# Fitting a helical minibinder to NATD1

The site on Protein NATD1 from Clupeiformes poses a mixed chemical problem. Aromatic rings sit among polar strand residues, backbone groups and charged side chains, so a binder has to cover greasy surface while compensating the polar groups it strips of water. Every structure and binding effect here is a computed prediction, with nothing measured in the lab.

Target sequence: MAQAAQMIVNEISTPLRVDHDKKRRQFTIRLNGSHDRAVLLYDYVGKKTVDLQHTEVPDAFRGRGIAKHLAKAAMDFVVEEDLKAHLTCWYIQKYVKENPHPQYLEHIIH

Starting minibinder, 84 residues: ERRFRNKEEFRRVMRERFRYARRRFERMMRNGGHMSRRRREYIERRFHYIRYDFDWFYRESEDPEDWRFMYNMLEEFVRRILRQ

This is the structural model for those sequences.
Amino acid sequence: MAQAAQMIVNEISTPLRVDHDKKRRQFTIRLNGSHDRAVLLYDYVGKKTVDLQHTEVPDAFRGRGIAKHLAKAAMDFVVEEDLKAHLTCWYIQKYVKENPHPQYLEHIIH
Amino acid sequence: ERRFRNKEEFRRVMRERFRYARRRFERMMRNGGHMSRRRREYIERRFHYIRYDFDWFYRESEDPEDWRFMYNMLEEFVRRILRQ
């Protein structure tokens, strides 16, 4: 009983951390107990324009929960920095379709 | 509007379209003669990403709307990037 309750509390209280490496132009999540990483890659295609290019999640950790955190971080970055964004990555296009926040939409270039 | 009867048809059609896209790119390189290294590397990166997305989709999705989305994405790549 107590051990199971402690496991539940630990899982709830240990949030996924999205790291943003601006030099490498990537967002990453290190997966607990593993050397594996989930990653979203972008590149600048103009001064204030980025291309959100690719998302990878290791097979064992695939689910919209992990990639969703990466996509959210990337879109929040676009909004916070007042950038325009091309969405060439399949996953982030789907993420925005499912989360059509006006702030995201006004920053997307078609 | 492209529709697929089942997932195996979707996979078969997508494999054929990937082969077509690869052959068309190879023809562009032979006929164009002077495609920049940057352009070639960009196209190769796009192939890698689209293939990764397809492999993910095929395994993870039983929704025909997702299949149609992926098909349209590859078709847009062929029409806009691999023009001939």

The binder meets the site with helices 2 and 3. Each mutant is made from the best design so far, the incumbent, and compared with it.

## D53W and W56V

On binder helix 2, Asp53 touches target Trp90 and hydrogen-bonds to its backbone. Binder Trp56 lies against target Thr55, Val57, Arg62, Ala67, Trp90 and Tyr91. Against the incumbent, the D53W/W56V mutant loses heavily on predicted affinity.

It has no reliable bound arrangement from which to read new contacts. Losing the hydrogen bond or the broad indole surface could each be responsible.

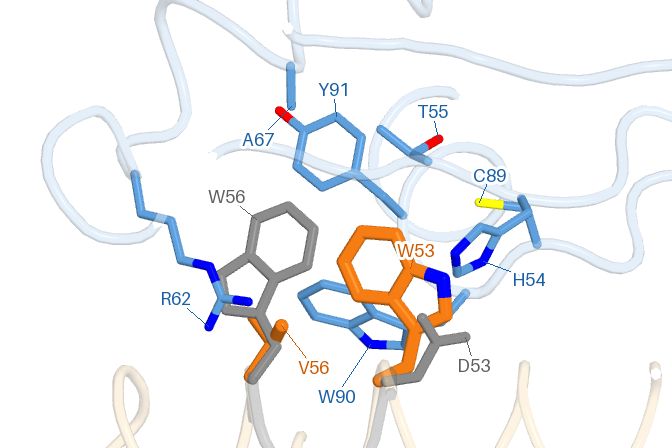
D53W and W56V overlaid on the starting pose near target Thr55, Trp90 and Tyr91, with old side chains gray, new ones orange and target residues blue. Throughout, dashed lines are the polar contacts of just the one model drawn; a bond that most other predictions lack is treated as absent in the text.

## Y52W and D53N

Binder Tyr52, also on helix 2, rests on target His54 and Glu56 and hydrogen-bonds to Arg62 and the Val57 backbone. Here it changes along with binder Asp53, the partner of target Trp90. Y52W with D53N is predicted to weaken binding sharply.

The mutant cannot be placed with confidence. Tryptophan lacks the hydroxyl and asparagine lacks the charge, so either might disturb the polar contacts.

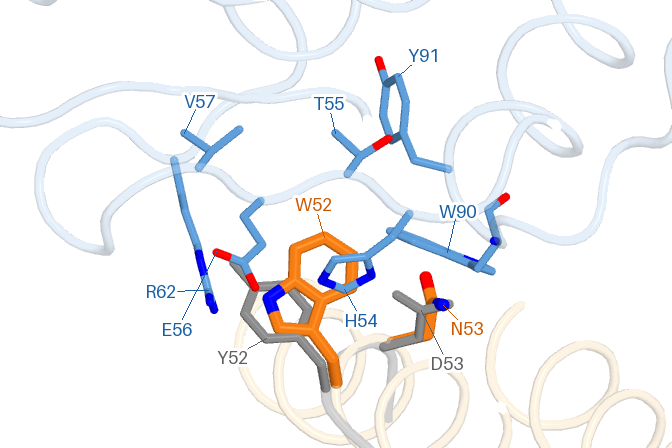
Y52W and D53N overlaid on the starting pose beside target His54, Val57, Arg62 and Trp90.

## D53Y

Binder Asp53, with its hydrogen bond to the target Trp90 backbone, now changes alone. The predicted call on D53Y: far worse.

No dependable complex emerges. My reading is that a short carboxylate fits close to the target main chain, where a long aromatic side chain cannot take over its job.

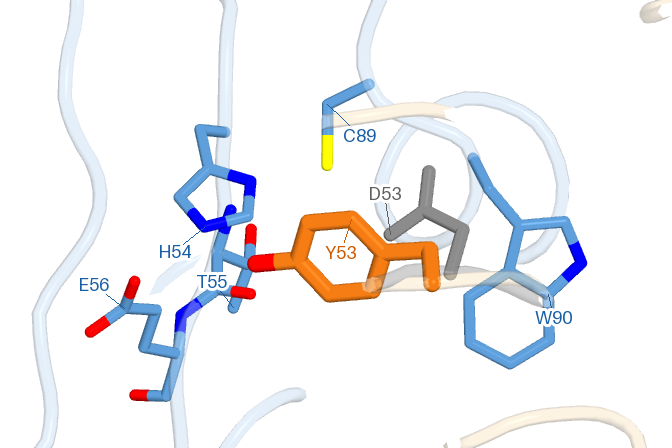
D53Y overlaid on the starting pose near target His54, Cys89 and Trp90.

## Y49V and Y52F

Binder Tyr49 covers target Gln53 and His54. A helical turn later, binder Tyr52 shares that histidine and hydrogen-bonds to target Val57 and Arg62. I'd flag Y49V/Y52F as probably much looser than the incumbent in this prediction.

The binding geometry becomes uncertain. One mutation removes a ring and the other a hydroxyl, and their costs cannot be separated here.

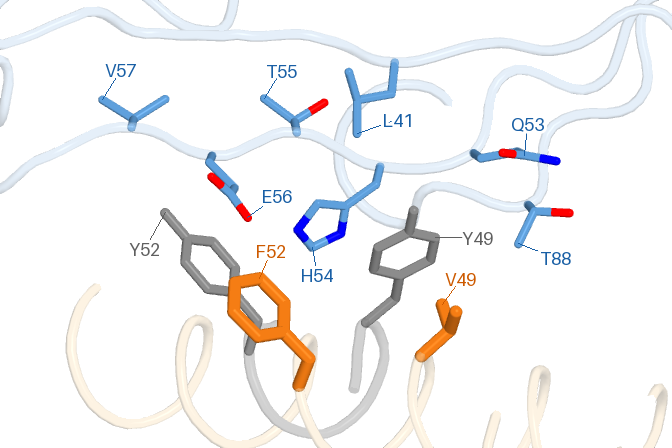
Y49V and Y52F with target Leu41, Gln53, His54 and Val57.

## Y52H

An imidazole replaces the phenol of binder Tyr52, which reaches across target His54 and Glu56 to Val57 and Arg62. Versus the incumbent, Y52H is expected to be the weaker binder.

Its contacts cannot be assigned reliably. Histidine is aromatic and can hydrogen-bond, but it may be too short to reach the same partners.

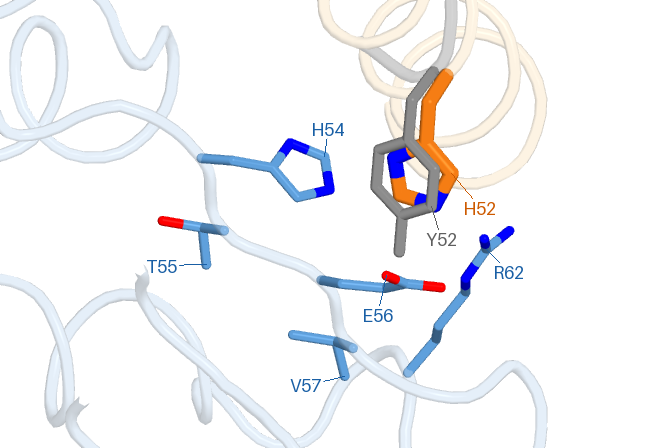
Y52H beside target His54, Glu56, Val57 and Arg62.

## Y52T

Binder Tyr52, with its ring on target His54 and its hydrogen bonds to Val57 and Arg62, becomes a small alcohol. The computed verdict on Y52T: a loss.

The model settles on no convincing placement. Threonine carries its hydroxyl close to the helix, which suggests that the group is of little use without the ring to position it.

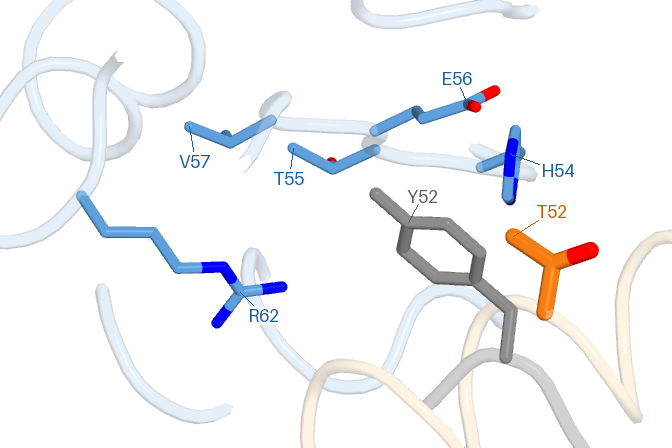
Y52T near target His54, Glu56, Val57 and Arg62.

## F57W

Phe57 on binder helix 2 leans against target Trp90, and this mutation enlarges its ring. Against the incumbent, F57W loses on modelled affinity.

No trustworthy contacts are available. Extra aromatic surface helps only where there is room, and the space beside the target's indole may be limited.

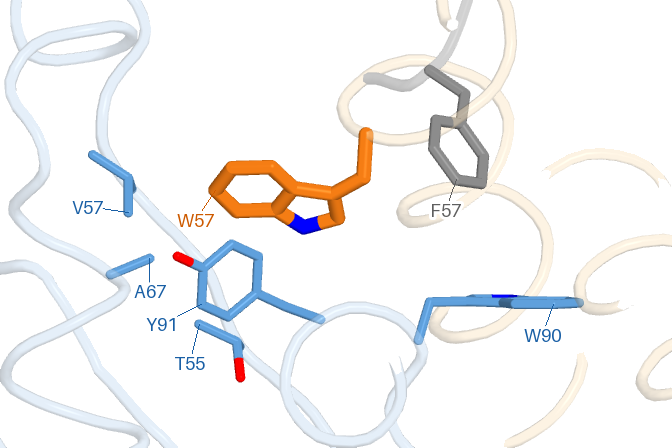
F57W with target Ala67, Trp90 and Tyr91.

## N31E

Asn31 sits on binder helix 1 and makes no persistent contact with the target. N31E is predicted to strengthen binding, and this mutant becomes the incumbent.

Glu31 has no regular target partner either, although binder Phe54 and Met70 now touch target Trp90. Glutamate might stabilize this arginine-rich helix, but the contacts offer no direct explanation.

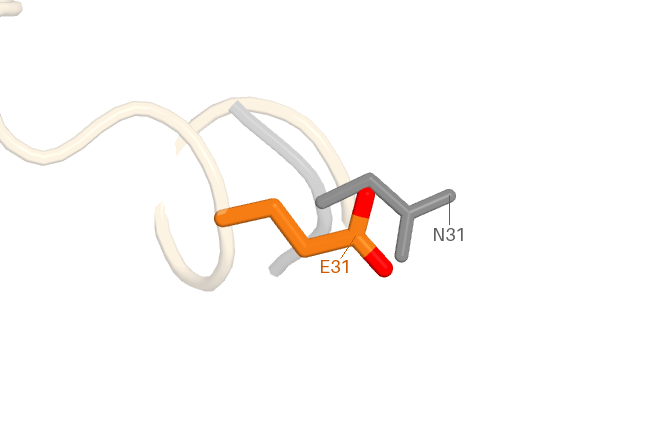
N31E on the binder, with no target residue close enough to draw.

## M73I

Met73 on binder helix 3 touches target Trp90 and Gln93. For M73I, the predicted call is worse.

Ile73 keeps both partners, but binder Phe54 loses target Trp90, and binder Phe57 loses a contact with target Lys94. In this setting, the stiffer, branched side chain may shift how its neighbors meet the target.

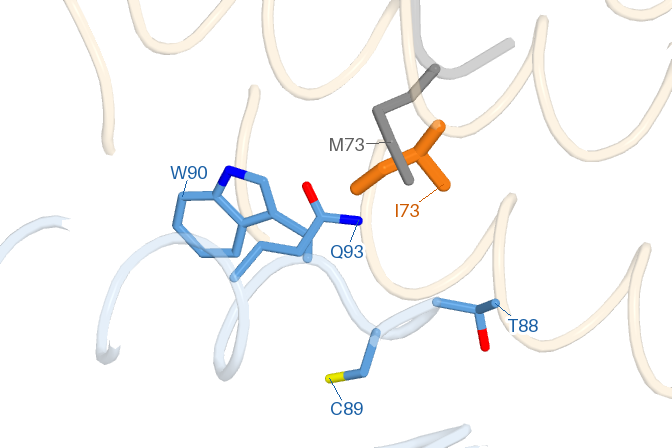
M73I beside target Thr88, Cys89, Trp90 and Gln93.

## Y52F

In the incumbent, binder Tyr52 lies on target His54 and Glu56 and hydrogen-bonds to the Val57 backbone. The prediction flags Y52F as probably far looser.

The complex is no longer well defined. Since only the hydroxyl is removed, this is good evidence that its hydrogen bond matters. It also suggests that Y52F could have been enough to sink the earlier pairing with Y49V.

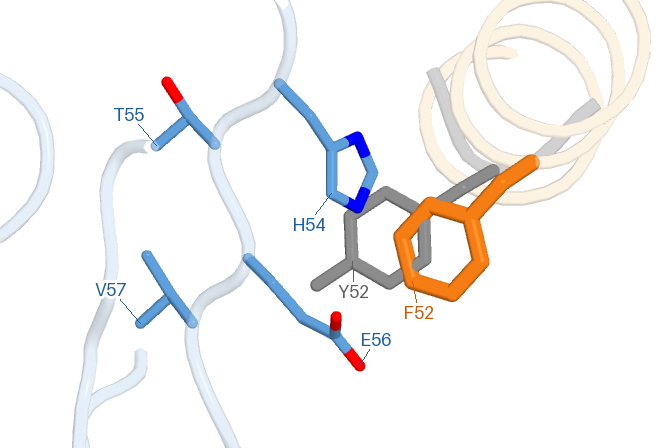
Y52F with target His54, Thr55, Glu56 and Val57.

## M70Q

Met70 on binder helix 3 rests against target Trp90. Versus the incumbent, M70Q is expected to be much the weaker binder.

It yields no credible docked structure. Glutamine is about as long as methionine, so the likely trouble is a polar amide where the target's indole favors a nonpolar neighbor.

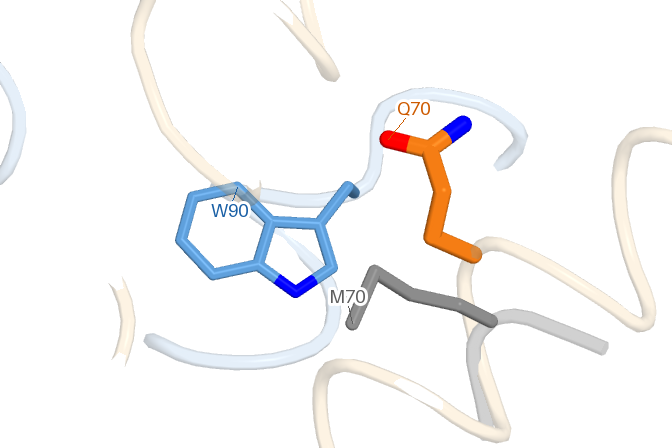
M70Q next to target Trp90.

## D53S and E60D

Binder Asp53 hydrogen-bonds to the target Trp90 backbone, while Glu60, further along helix 2, only grazes target Arg62. The computed verdict on D53S/E60D: a large loss.

Neither new side chain can be located reliably at the interface. I suspect the serine, because every replacement of Asp53 so far accompanies a steep drop, but E60D is not tested separately.

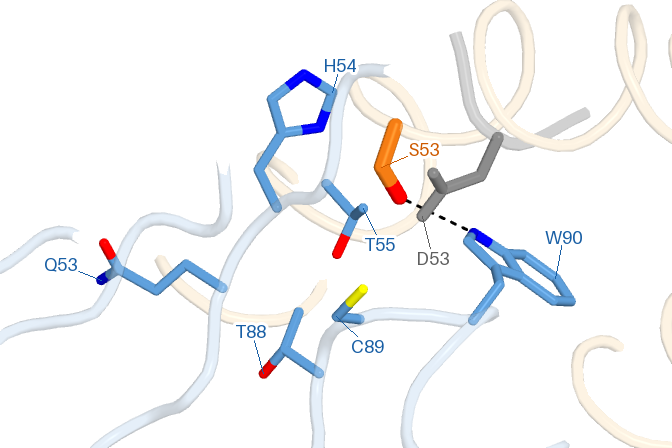
D53S near target His54, Thr88, Cys89 and Trp90.

## Y52R

A flexible cation replaces binder Tyr52, which spans target His54, Glu56 and the Val57 backbone. Against the incumbent, Y52R loses by a wide margin on predicted affinity.

The binding mode is unresolved. Arginine has length and hydrogen-bond donors, but this spot seems to need a rigid ring with a precisely placed hydroxyl.

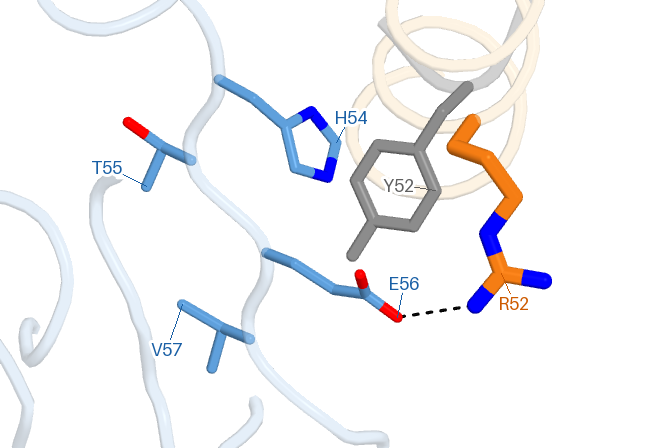
Y52R beside target His54, Glu56 and Val57.

## F57A

Binder Phe57, currently touching target Trp90 and Lys94, is cut back to a methyl group. F57A strengthens modelled binding and joins N31E in the incumbent.

Ala57 still touches target Trp90. Binder Trp56 and Ser61 pick up contacts with that residue, and binder Asp63 forms a salt bridge to target Lys97. In exchange, binder Arg46, Phe54 and Trp56 give up contacts with target Thr88, Trp90 and Val57, respectively. Removing bulk plausibly lets the binder settle around the indole, which also fits the F57W result.

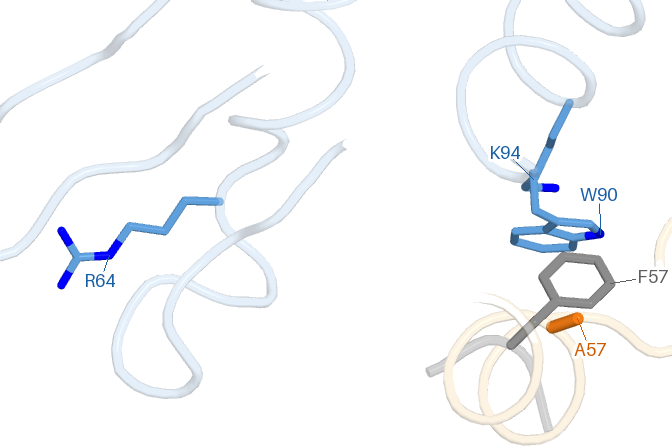
F57A with target Arg64, Trp90 and Lys94.

## R39D and M73I

Arg39 on binder helix 2 has no lasting target contact, while binder Met73 now touches target Cys89 and Trp90. The predicted call on R39D/M73I: far better. Both mutations are carried forward.

Asp39 stays out of regular contact, and Ile73 meets target Thr88, Trp90 and Gln93. Binder Arg59 and Glu65 gain contacts with target Arg62 and Lys97, respectively, though binder Asp66 comes near the like-charged target Glu98.

M73I alone was unfavorable while the binder still had Phe57. The room left by alanine may suit isoleucine, or the charge reversal may help indirectly. Neither mutation can take sole credit.

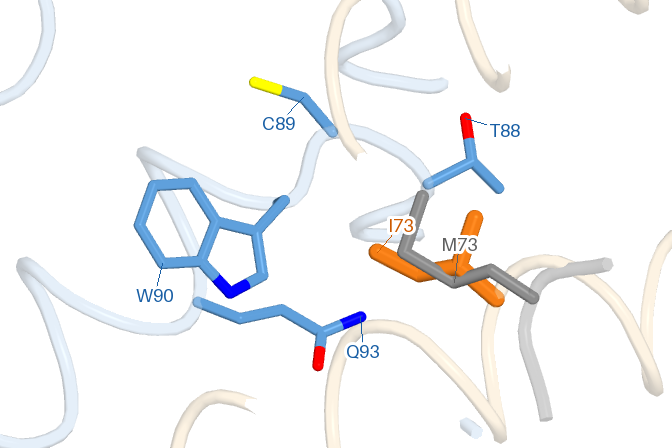
M73I among target Thr88, Cys89, Trp90 and Gln93.

## Y20S and W56Q

Tyr20 on binder helix 1 has no consistent target partner, whereas binder Trp56 contacts target Thr55, Ala67, Trp90 and Tyr91. The model flags Y20S/W56Q as probably much looser than the incumbent.

Ser20 finds no partner either. Gln56 touches target Tyr91 and hydrogen-bonds to it and to Arg62, while binder Glu65 and Asp66 lose their packing against target Lys97 and Lys94. The new hydrogen bonds may not repay the lost aromatic surface, though Y20S could also affect the fold.

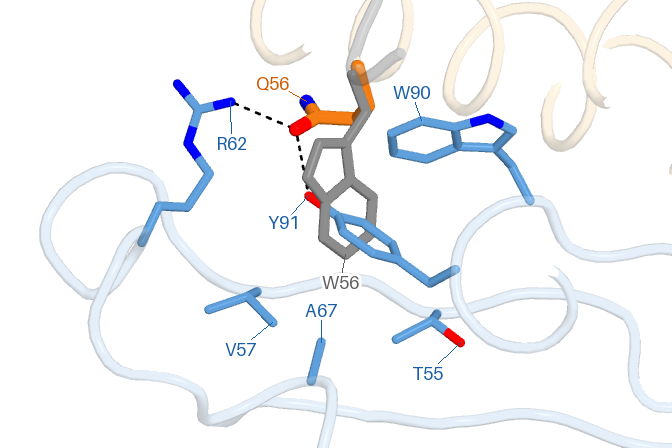
W56Q near target Thr55, Arg62, Trp90 and Tyr91.

## A57V and R59S

Binder Ala57 touches target Trp90, and Arg59 on the same helix lies against target Arg62 despite their shared positive charge. Versus the incumbent, A57V/R59S is predicted to be the weaker binder.

Val57 retains the Trp90 contact, but Ser59 only brushes Arg62. Binder Trp56 gains target Val57 and Arg62, while binder Ser61 loses target Trp90. Valine may bring back some crowding, or the arginine's packing may be worth more than its repulsion costs.

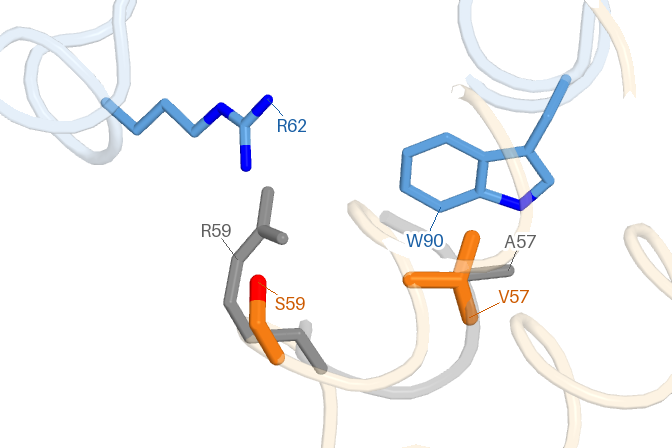
A57V and R59S beside target Arg62 and Trp90.

## W56Q

Binder Trp56, seated against target Thr55, Ala67, Trp90 and Tyr91, changes by itself. The computed verdict on W56Q: a large loss.

Gln56 touches only target Trp90. Binder Phe69 gains a contact there, but binder Ser61 loses its own and Asp66 loses its backbone hydrogen bond to that residue. Binder Glu65 also leaves target Lys97. W56Q is thus damaging without Y20S, probably because a slim amide cannot bridge the surfaces that the indole covers.

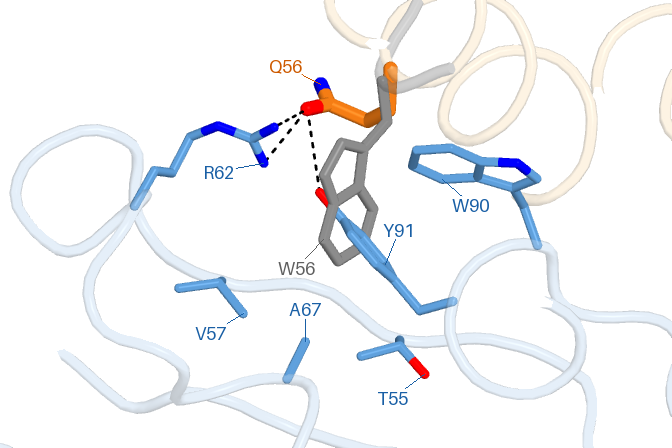
W56Q with target Thr55, Ala67, Trp90 and Tyr91.

## What this target wants

The best design carries N31E, R39D, F57A and M73I. It has a confidently modelled interface and is predicted to bind far better than the start.

Final sequence: ERRFRNKEEFRRVMRERFRYARRRFERMMREGGHMSRRDREYIERRFHYIRYDFDWAYRESEDPEDWRFMYNILEEFVRRILRQ

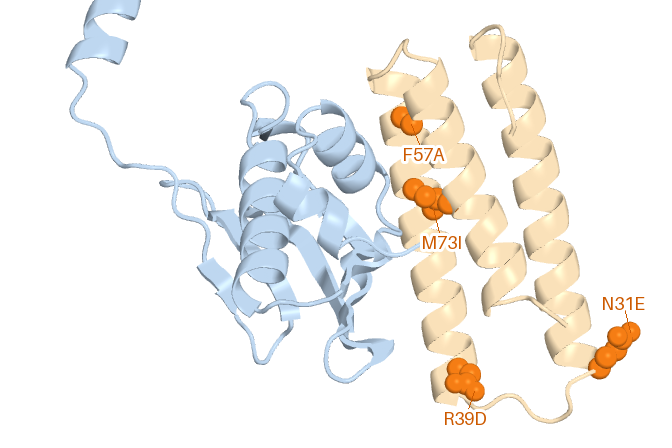
The whole final complex, with the target pale blue, the binder pale orange and side chains that differ from the start as orange spheres.

The predictions favor an interface built on binder Tyr52, Asp53 and Trp56. Position 52 needs both ring and hydroxyl, apparently to reach the target Val57 backbone. Position 53 does best with a short carboxylate at the target Trp90 backbone, and position 56 with a broad aromatic face.

Around target Trp90, the models prefer nonpolar side chains of the appropriate size: a small alanine at binder position 57 and methionine over glutamine at 70. Isoleucine at 73 is supported only alongside Ala57 and Asp39.

At the edges, binder Tyr49 covers target Leu41, Gln53 and His54, and binder Arg46 and Arg80 hydrogen-bond to target Thr88 and His86. Binder Asp63, Glu65 and Asp66 form an acidic patch facing target Lys94 and Lys97. None of these edge positions is tested alone. The acidic residues at binder positions 31 and 39 accompany predicted gains without lasting target contacts of their own.

The predictions argue against replacing binder Tyr52, Asp53 or Trp56, adding bulk at position 57, or putting a polar amide at position 70.